Mutating a nanobody against a bacterial PTS EIIB domain

The target is the EIIB type-1 domain of the beta-glucoside-specific PTS EIIBCA component from Dickeya chrysanthemi: MNYETLASEIRDGVGGQENIISVIHCATRLRFKLRDNTNANADALKNNPGIIMVVESGGQFQVVVGNQVADVYQALLSLDGMARFS

The starting binder is a nanobody of 121 residues: EVQLVESGGGLVQPGGSLTLSCAASGSTISGYIMAWYRQAPGKKRELVAGITGDGTTNYMDSVKGRFTISRDNAKNSVYLQMNSLRAEDTAVYYCTALEDYPHLPIARYYWGQGTLVTVSS

Here is the predicted structure of the unmutated complex.
Amino acid sequence: MNYETLASEIRDGVGGQENIISVIHCATRLRFKLRDNTNANADALKNNPGIIMVVESGGQFQVVVGNQVADVYQALLSLDGMARFS
Amino acid sequence: EVQLVESGGGLVQPGGSLTLSCAASGSTISGYIMAWYRQAPGKKRELVAGITGDGTTNYMDSVKGRFTISRDNAKNSVYLQMNSLRAEDTAVYYCTALEDYPHLPIARYYWGQGTLVTVSS
């Protein structure tokens, strides 16, 4: 599994790092707070084979990646400009 | 442990319909994200549809409007209604169950054995 590629696609799909206020994760989901949800491309994310679903709930933009979410989250924070969200 | 058994696959003509069933045992699936994946010969496995415990659904674009995922927690089962079938829908279809409890640090992921769907002109 190439988590760096998936993480890059997720960052771009949520509107890029400049659209991200914060990101955390639970056991299955990345949980983003975004500056503007309309900058996200939910359809592209839903069609990504590494993503199970996208849910907007509780003021969060959630990307369900499954039980590898911790690895995806670490890959996400390792992308250029993303370490500030740790 | 959760065991998943798919059924309902078969041979169907283009434009036809099938209902796939996924019976779960070993644990209740109410707290699980359930999904259907498919894999055609020579292609990567792809997510077809998913459904959360509270009923939120997602579909890949190519099946929207044609396929419907549903769950019946009382029967511990998940279904995929497939309408307007096309040759490109030919694949082995897999049911999956992913633990989705918000306080757990790690989620378990279970796969069924698969059921073959052939759409043949």

The site on the target spans a largely hydrophobic strand surface (Ile52, Met53, Val55, Val64), helix residues Lys46 and Asn47, and a more polar region where Arg29 adjoins loops bearing Ala27, Thr28, Gly66 and Asn67. The nanobody meets the strands and helix with CDR1, CDR2 and framework residues, and the polar region with CDR3. Numbering is sequential along each chain, not an antibody scheme.

All structures and outcomes here are computed predictions, and none comes from an experiment. Each variant is made from, and compared with, the best design so far, called the reference. Mutations are always in the binder.

What happens when Thr56, a CDR2 residue grazing the target's Met53 and Val55, becomes Asp? The modelled interaction gets stronger, and this variant becomes the reference. Asp56 makes the same light contacts, while binder Asp61 loses its packing against target Asn47, so the contacts do not explain the gain.

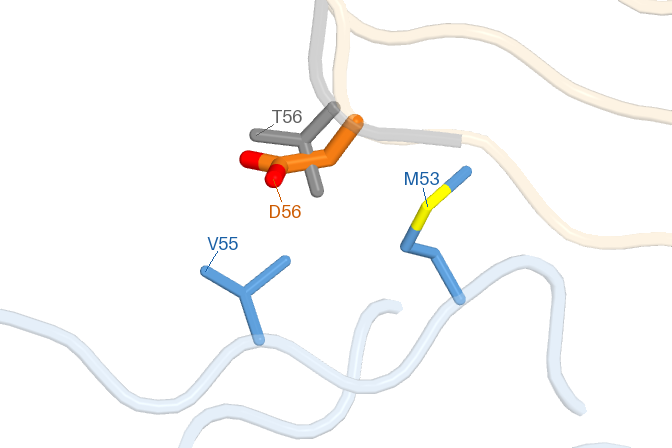
Thr56 to Asp beside target Met53 and Val55, with the old side chain gray, the new one orange and target residues blue. In every panel, a dashed line is a polar contact in that particular model; some don't hold up in repeat predictions, and the text doesn't count them.

How does CDR3 respond to Leu98 to His with Asp100 to Lys? Leu98 rests against target Thr28 and Gly66, while Asp100 hydrogen-bonds to Thr28 and forms a salt bridge with target Arg29. The pair is predicted to diminish binding greatly, and no reliable pose emerges. Lysine may be repelled by the arginine, though the histidine could also contribute.

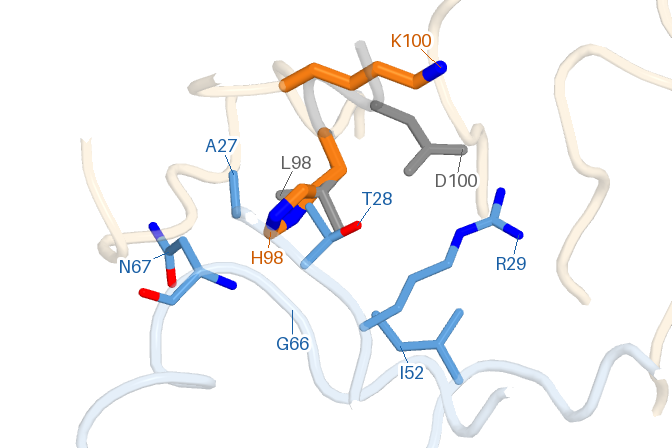
Leu98 to His and Asp100 to Lys, laid onto the reference pose near target Thr28, Arg29 and Gly66.

What about Thr57 to His with Leu98 to Pro? Thr57 in CDR2 only brushes target Met53, and Leu98 lies against target Thr28 and Gly66. The modelled interaction gets much weaker. The nanobody cannot be placed confidently, perhaps because proline distorts the base of CDR3, but the two effects are not separated.

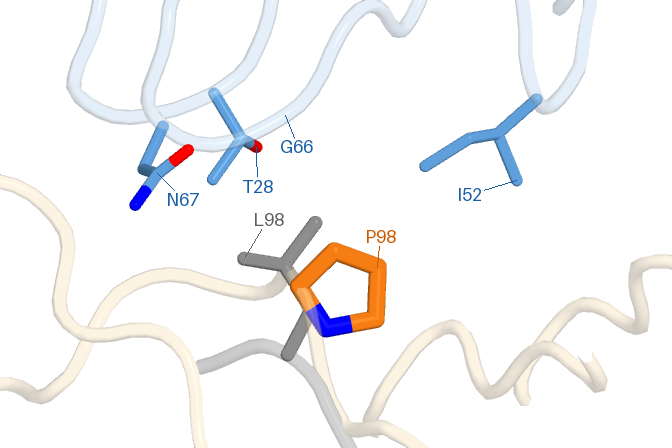
Leu98 to Pro among target Thr28, Ile52, Gly66 and Asn67.

What follows from Thr52 to Tyr and Thr57 to Met, both in CDR2? Thr52 packs against target Met53, which Thr57 touches lightly. Predicted binding is sharply diminished, leaving no dependable model of the complex. An aromatic ring may be too large for position 52, although the methionine may share the blame.

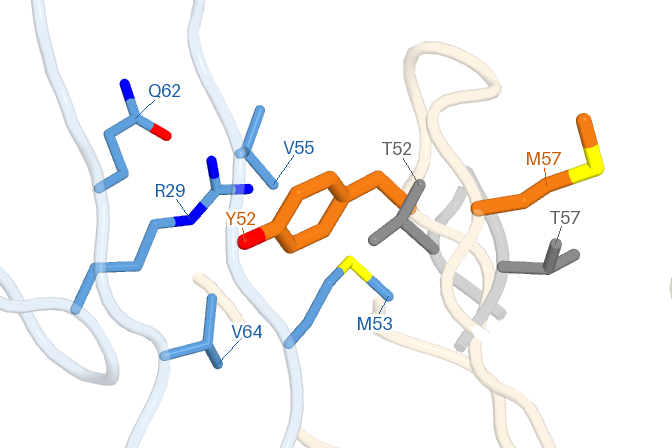
Thr52 to Tyr and Thr57 to Met near target Met53, Val55 and Val64.

How does Thr57 to Asp fare alongside Ala107 to His? Thr57 skims target Met53, and in the reference Ala107 of CDR3 sits against target Ala27. The modelled interaction becomes far weaker, and the binder's placement is uncertain. Histidine might crowd a spot that suits a methyl group, or losing the threonine might unsettle CDR2.

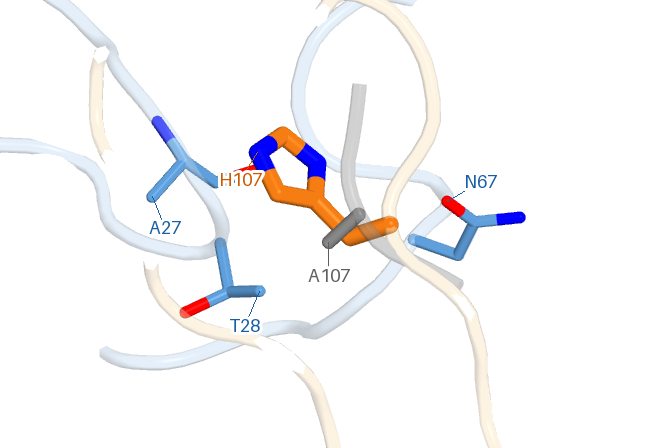
Ala107 to His beside target Ala27, Thr28 and Asn67.

What if Tyr32 to His is combined with Asp56 to Thr? Tyr32 in CDR1 has no consistent target contact, and Asp56 grazes target Met53 and Val55. This variant is predicted to diminish binding. His32 also lacks a steady partner, while the restored Thr56 packs against Val55. The result agrees with the earlier preference for Asp56, though an effect of His32 cannot be excluded.

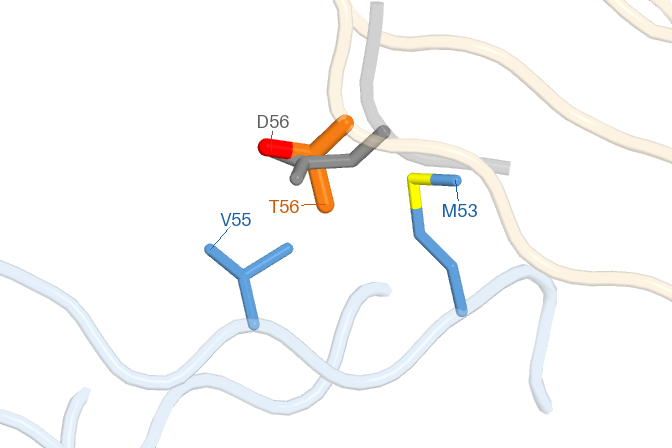
Asp56 to Thr next to target Met53 and Val55.

What do Thr52 to Ile and Asn58 to Asp do together in CDR2? Both original residues lean on target Met53, and Asn58 also contacts target Lys46 and hydrogen-bonds to the backbone of target Ile52. The modelled interaction gets weaker. The new isoleucine reaches target Val55 as well as Met53, while Asp58 keeps its packing, gains a salt bridge to Lys46 and bonds to the backbone of target Val54 instead. These contacts look favorable and leave the loss unexplained, unless extra bulk or partly burying a charge costs more than they return.

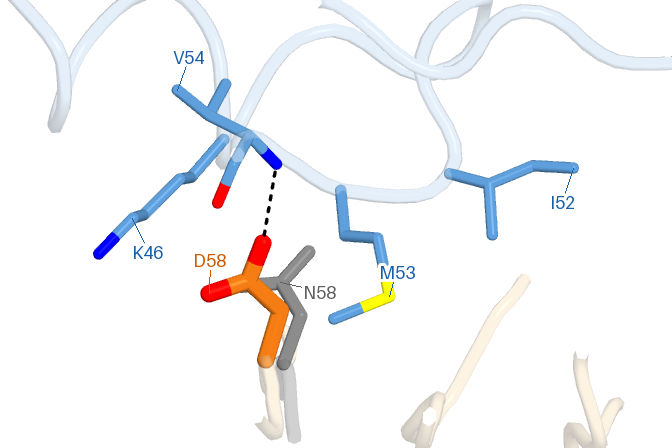
Asn58 to Asp with target Lys46, Ile52, Met53 and Val54.

What is the effect of Thr57 to Gly alone, given the threonine's faint contact with target Met53? The mutation is predicted to diminish binding. Glycine keeps that faint contact, so the cause may lie within the binder, where a beta-branched threonine could help hold CDR2 in shape.

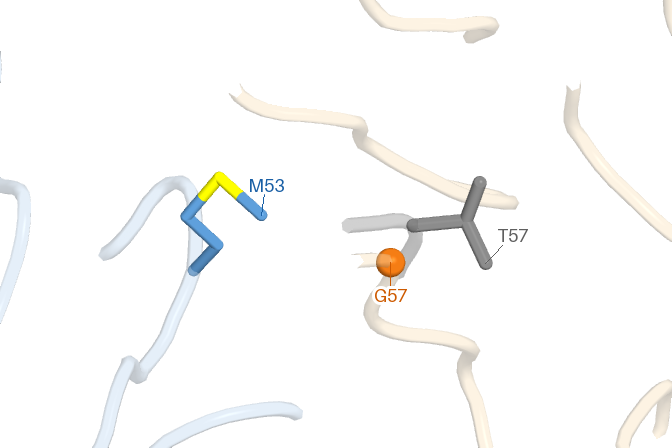
Thr57 to Gly beside target Met53.

How about Leu104 to Ser, at a CDR3 position that just reaches target Ala27? Predicted binding is about the same, and the reference stays. Serine touches Ala27 just as lightly, suggesting that the leucine's hydrophobic bulk adds little.

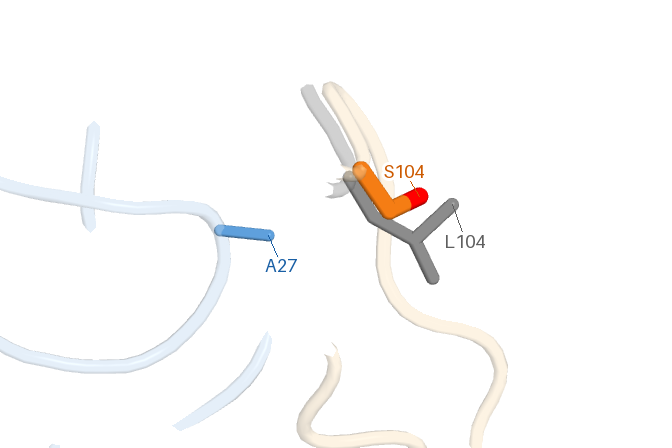
Leu104 to Ser near target Ala27.

What comes of pairing Gly50 to Leu with Asp100 to Trp? Gly50 in CDR2 is in marginal contact with target Met53, and Asp100 bonds to target Thr28 and Arg29. A much weaker modelled interaction results, with no trustworthy arrangement of the two proteins. Tryptophan cannot form the salt bridge, and either larger side chain could obstruct the interface.

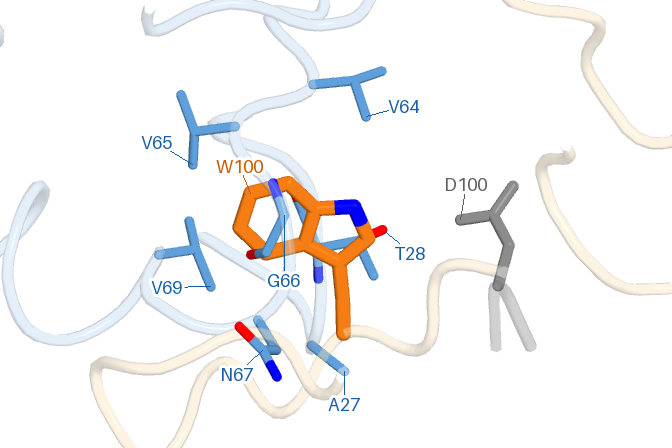
Asp100 to Trp, superimposed on the reference pose near target Ala27, Thr28, Gly66 and Asn67.

And Leu98 to Gly with Asp100 to Asn? The leucine covers target Thr28 and Gly66, and the aspartate engages target Thr28 and Arg29. These mutations are predicted to diminish binding severely, and the pose is unresolved. Asparagine keeps aspartate's size without its charge, while glycine removes a packing side chain, and either loss could account for the result.

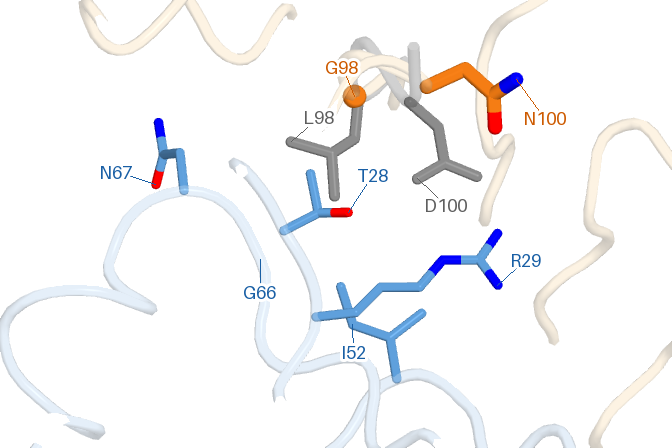
Leu98 to Gly and Asp100 to Asn, laid onto the reference pose by target Thr28, Arg29 and Gly66.

What does Ala107 to Leu do by itself, where the alanine nestles against target Ala27? The modelled interaction gets far weaker, and no convincing docking remains. This single mutation suggests that position 107 has little spare room, which also fits the variant carrying histidine there.

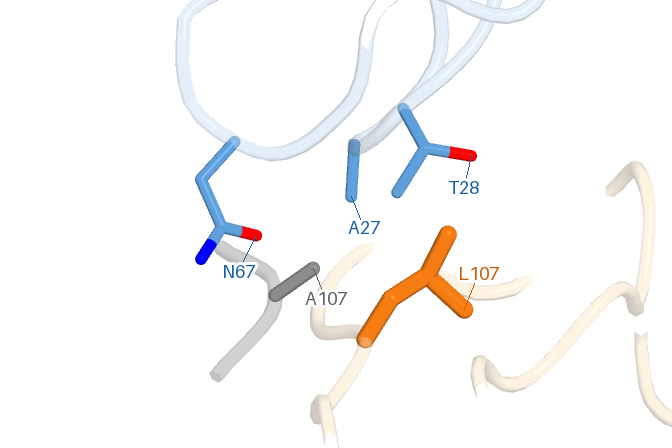
Ala107 to Leu beside target Ala27, Thr28 and Asn67.

What changes with Pro105 to Ile, in a part of CDR3 that brushes target Ala27? The modelled interaction holds roughly steady, and the mutation is not kept. Isoleucine makes the same glancing contact. Binder Asp61 gains packing and a backbone hydrogen bond with target Asn47, without evident benefit.

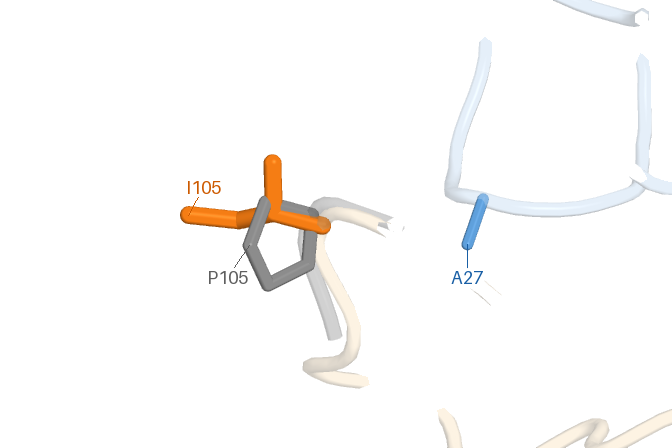
Pro105 to Ile near target Ala27.

How do Asp56 to Lys and Leu104 to Phe fare? Asp56 lightly touches target Met53 and Val55, as Leu104 does target Ala27. Together they are predicted to diminish binding. Lys56 settles against Val55, and Phe104 still only grazes Ala27. Since position 104 tolerated serine, losing Asp56 is the likelier cause, though phenylalanine is not tested alone.

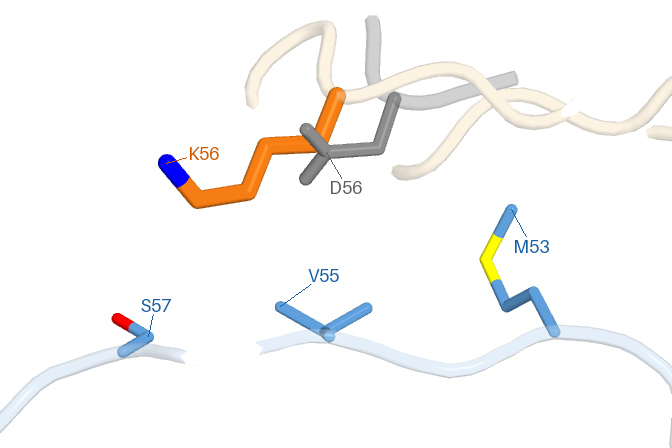
Asp56 to Lys with target Met53, Val55 and Ser57.

What happens with Glu99 to Leu and Asp100 to Glu in CDR3? Glu99 skims target Thr28, while Asp100 bonds to both Thr28 and target Arg29. The modelled interaction weakens. Leu99 has no stable contact, yet Glu100 keeps both bonds and adds packing against Thr28, and binder Met60 and Asp61 gain contacts with target Asn47. The contacts do not account for the decline; the longer acid may strain the loop, or Glu99 may matter indirectly.

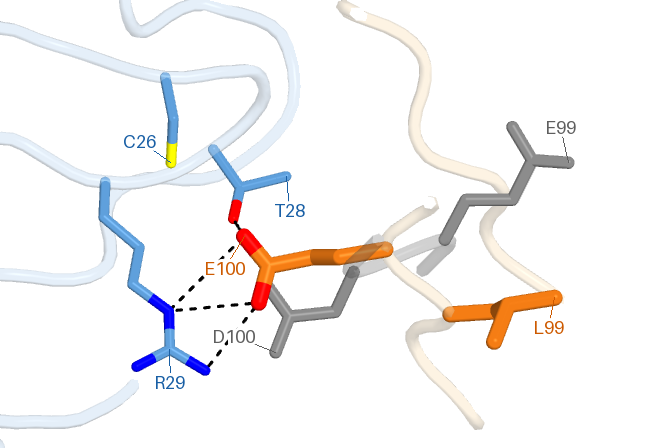
Glu99 to Leu and Asp100 to Glu near target Cys26, Thr28 and Arg29.

What of Pro105 to Thr, where the proline just meets target Ala27? Predicted binding is essentially unchanged, so the reference stands. Threonine's contact is equally slight. As with isoleucine, the loop appears not to need proline's rigidity here.

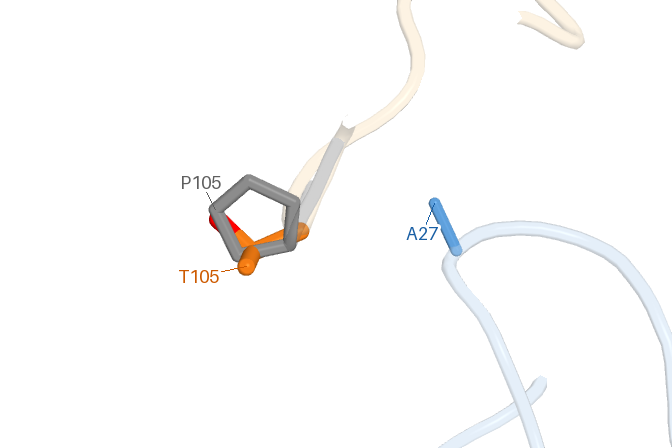
Pro105 to Thr near target Ala27.

What results from Thr52 to Ser with Pro102 to Glu? Thr52 rests on target Met53, and Pro102 in CDR3 grazes target Cys26. The pair is predicted to boost binding, and both mutations enter the reference. Ser52 retains the Met53 contact, Glu102 forms a salt bridge with target Arg31, and binder Met60 and Asp61 gain contacts with target Asn47. The new charge pair is a plausible reason, as is an easier fit for serine, but neither mutation is isolated.

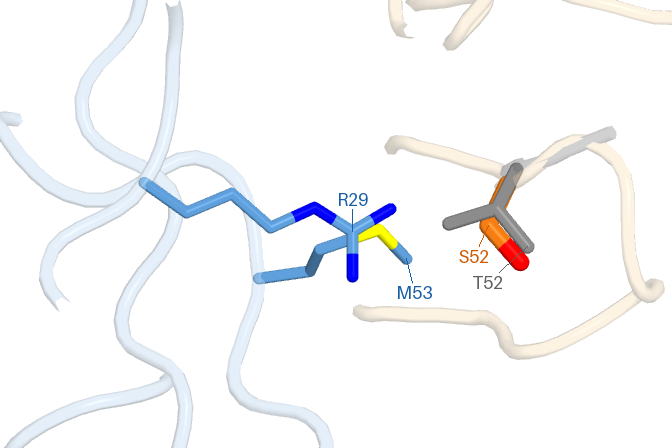
Thr52 to Ser with target Arg29 and Met53.

How does Pro105 to Thr fare together with Tyr109 to Ile? Pro105 brushes target Ala27, and Tyr109, also in CDR3, lies against target Asn67. The modelled interaction gets stronger, making this variant the reference. Both new residues keep their predecessors' contacts, while binder Ile33 in CDR1 loses its packing against target Val64. Thr105 alone made little difference in the earlier reference, which points to Ile109, perhaps because a more compact side chain fits better beside Asn67.

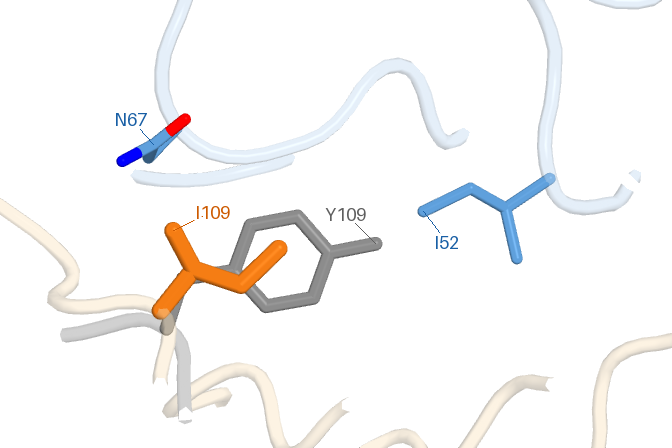
Tyr109 to Ile beside target Ile52 and Asn67.

The best design overall carries Thr52 to Ser, Thr56 to Asp, Pro102 to Glu, Pro105 to Thr and Tyr109 to Ile. Its modelled interaction is far stronger than that of the starting design, with moderate confidence in the predicted interface. Its sequence is: EVQLVESGGGLVQPGGSLTLSCAASGSTISGYIMAWYRQAPGKKRELVAGISGDGDTNYMDSVKGRFTISRDNAKNSVYLQMNSLRAEDTAVYYCTALEDYEHLTIARIYWGQGTLVTVSS

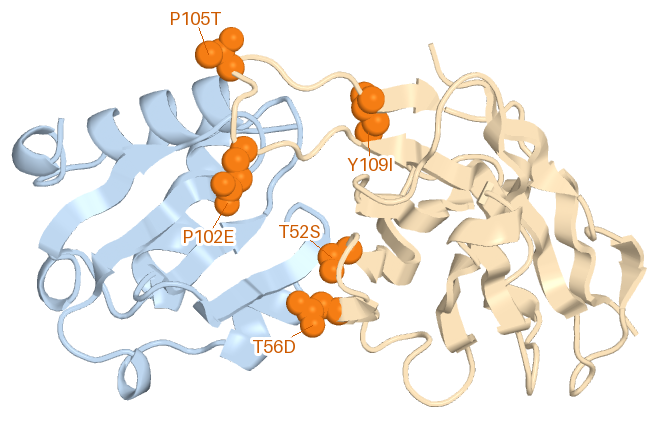
The whole final complex, with the target pale blue, the binder pale orange and side chains that differ from the start as orange spheres.

What, then, does this target want from a binder? In CDR3, the predictions favor keeping Asp100, a short acid that pairs with target Thr28 and Arg29, and Leu98, which lies across target Thr28, Gly66 and Asn67. Every variant altering either fares worse, although each carries a second mutation. They also favor a small Ala107 against target Ala27, and probably a compact hydrophobic Ile109 against Asn67. Glu102 may help, but its salt bridge is not among the final design's main contacts. Binder positions 104 and 105 appear more forgiving.

Around target Met53, the predictions favor modest side chains in CDR2: Ser or Thr at 52, Asp at 56, Thr at 57, and Asn58, which in the final design hydrogen-bonds to the backbone of target Lys46 and Ile52. The framework completes the interface, with Leu47 on target Ile52 and with Met60 and Asp61 on target Asn47, though no mutation probes these positions.

The predictions argue against bulk at binder position 107 and glycine at 57. Less directly, they disfavor large residues at 50 and 52, replacing Leu98, and removing or reversing the charge at 100. Extra contacts alone are a poor guide, since several variants gain them while their modelled interaction gets weaker.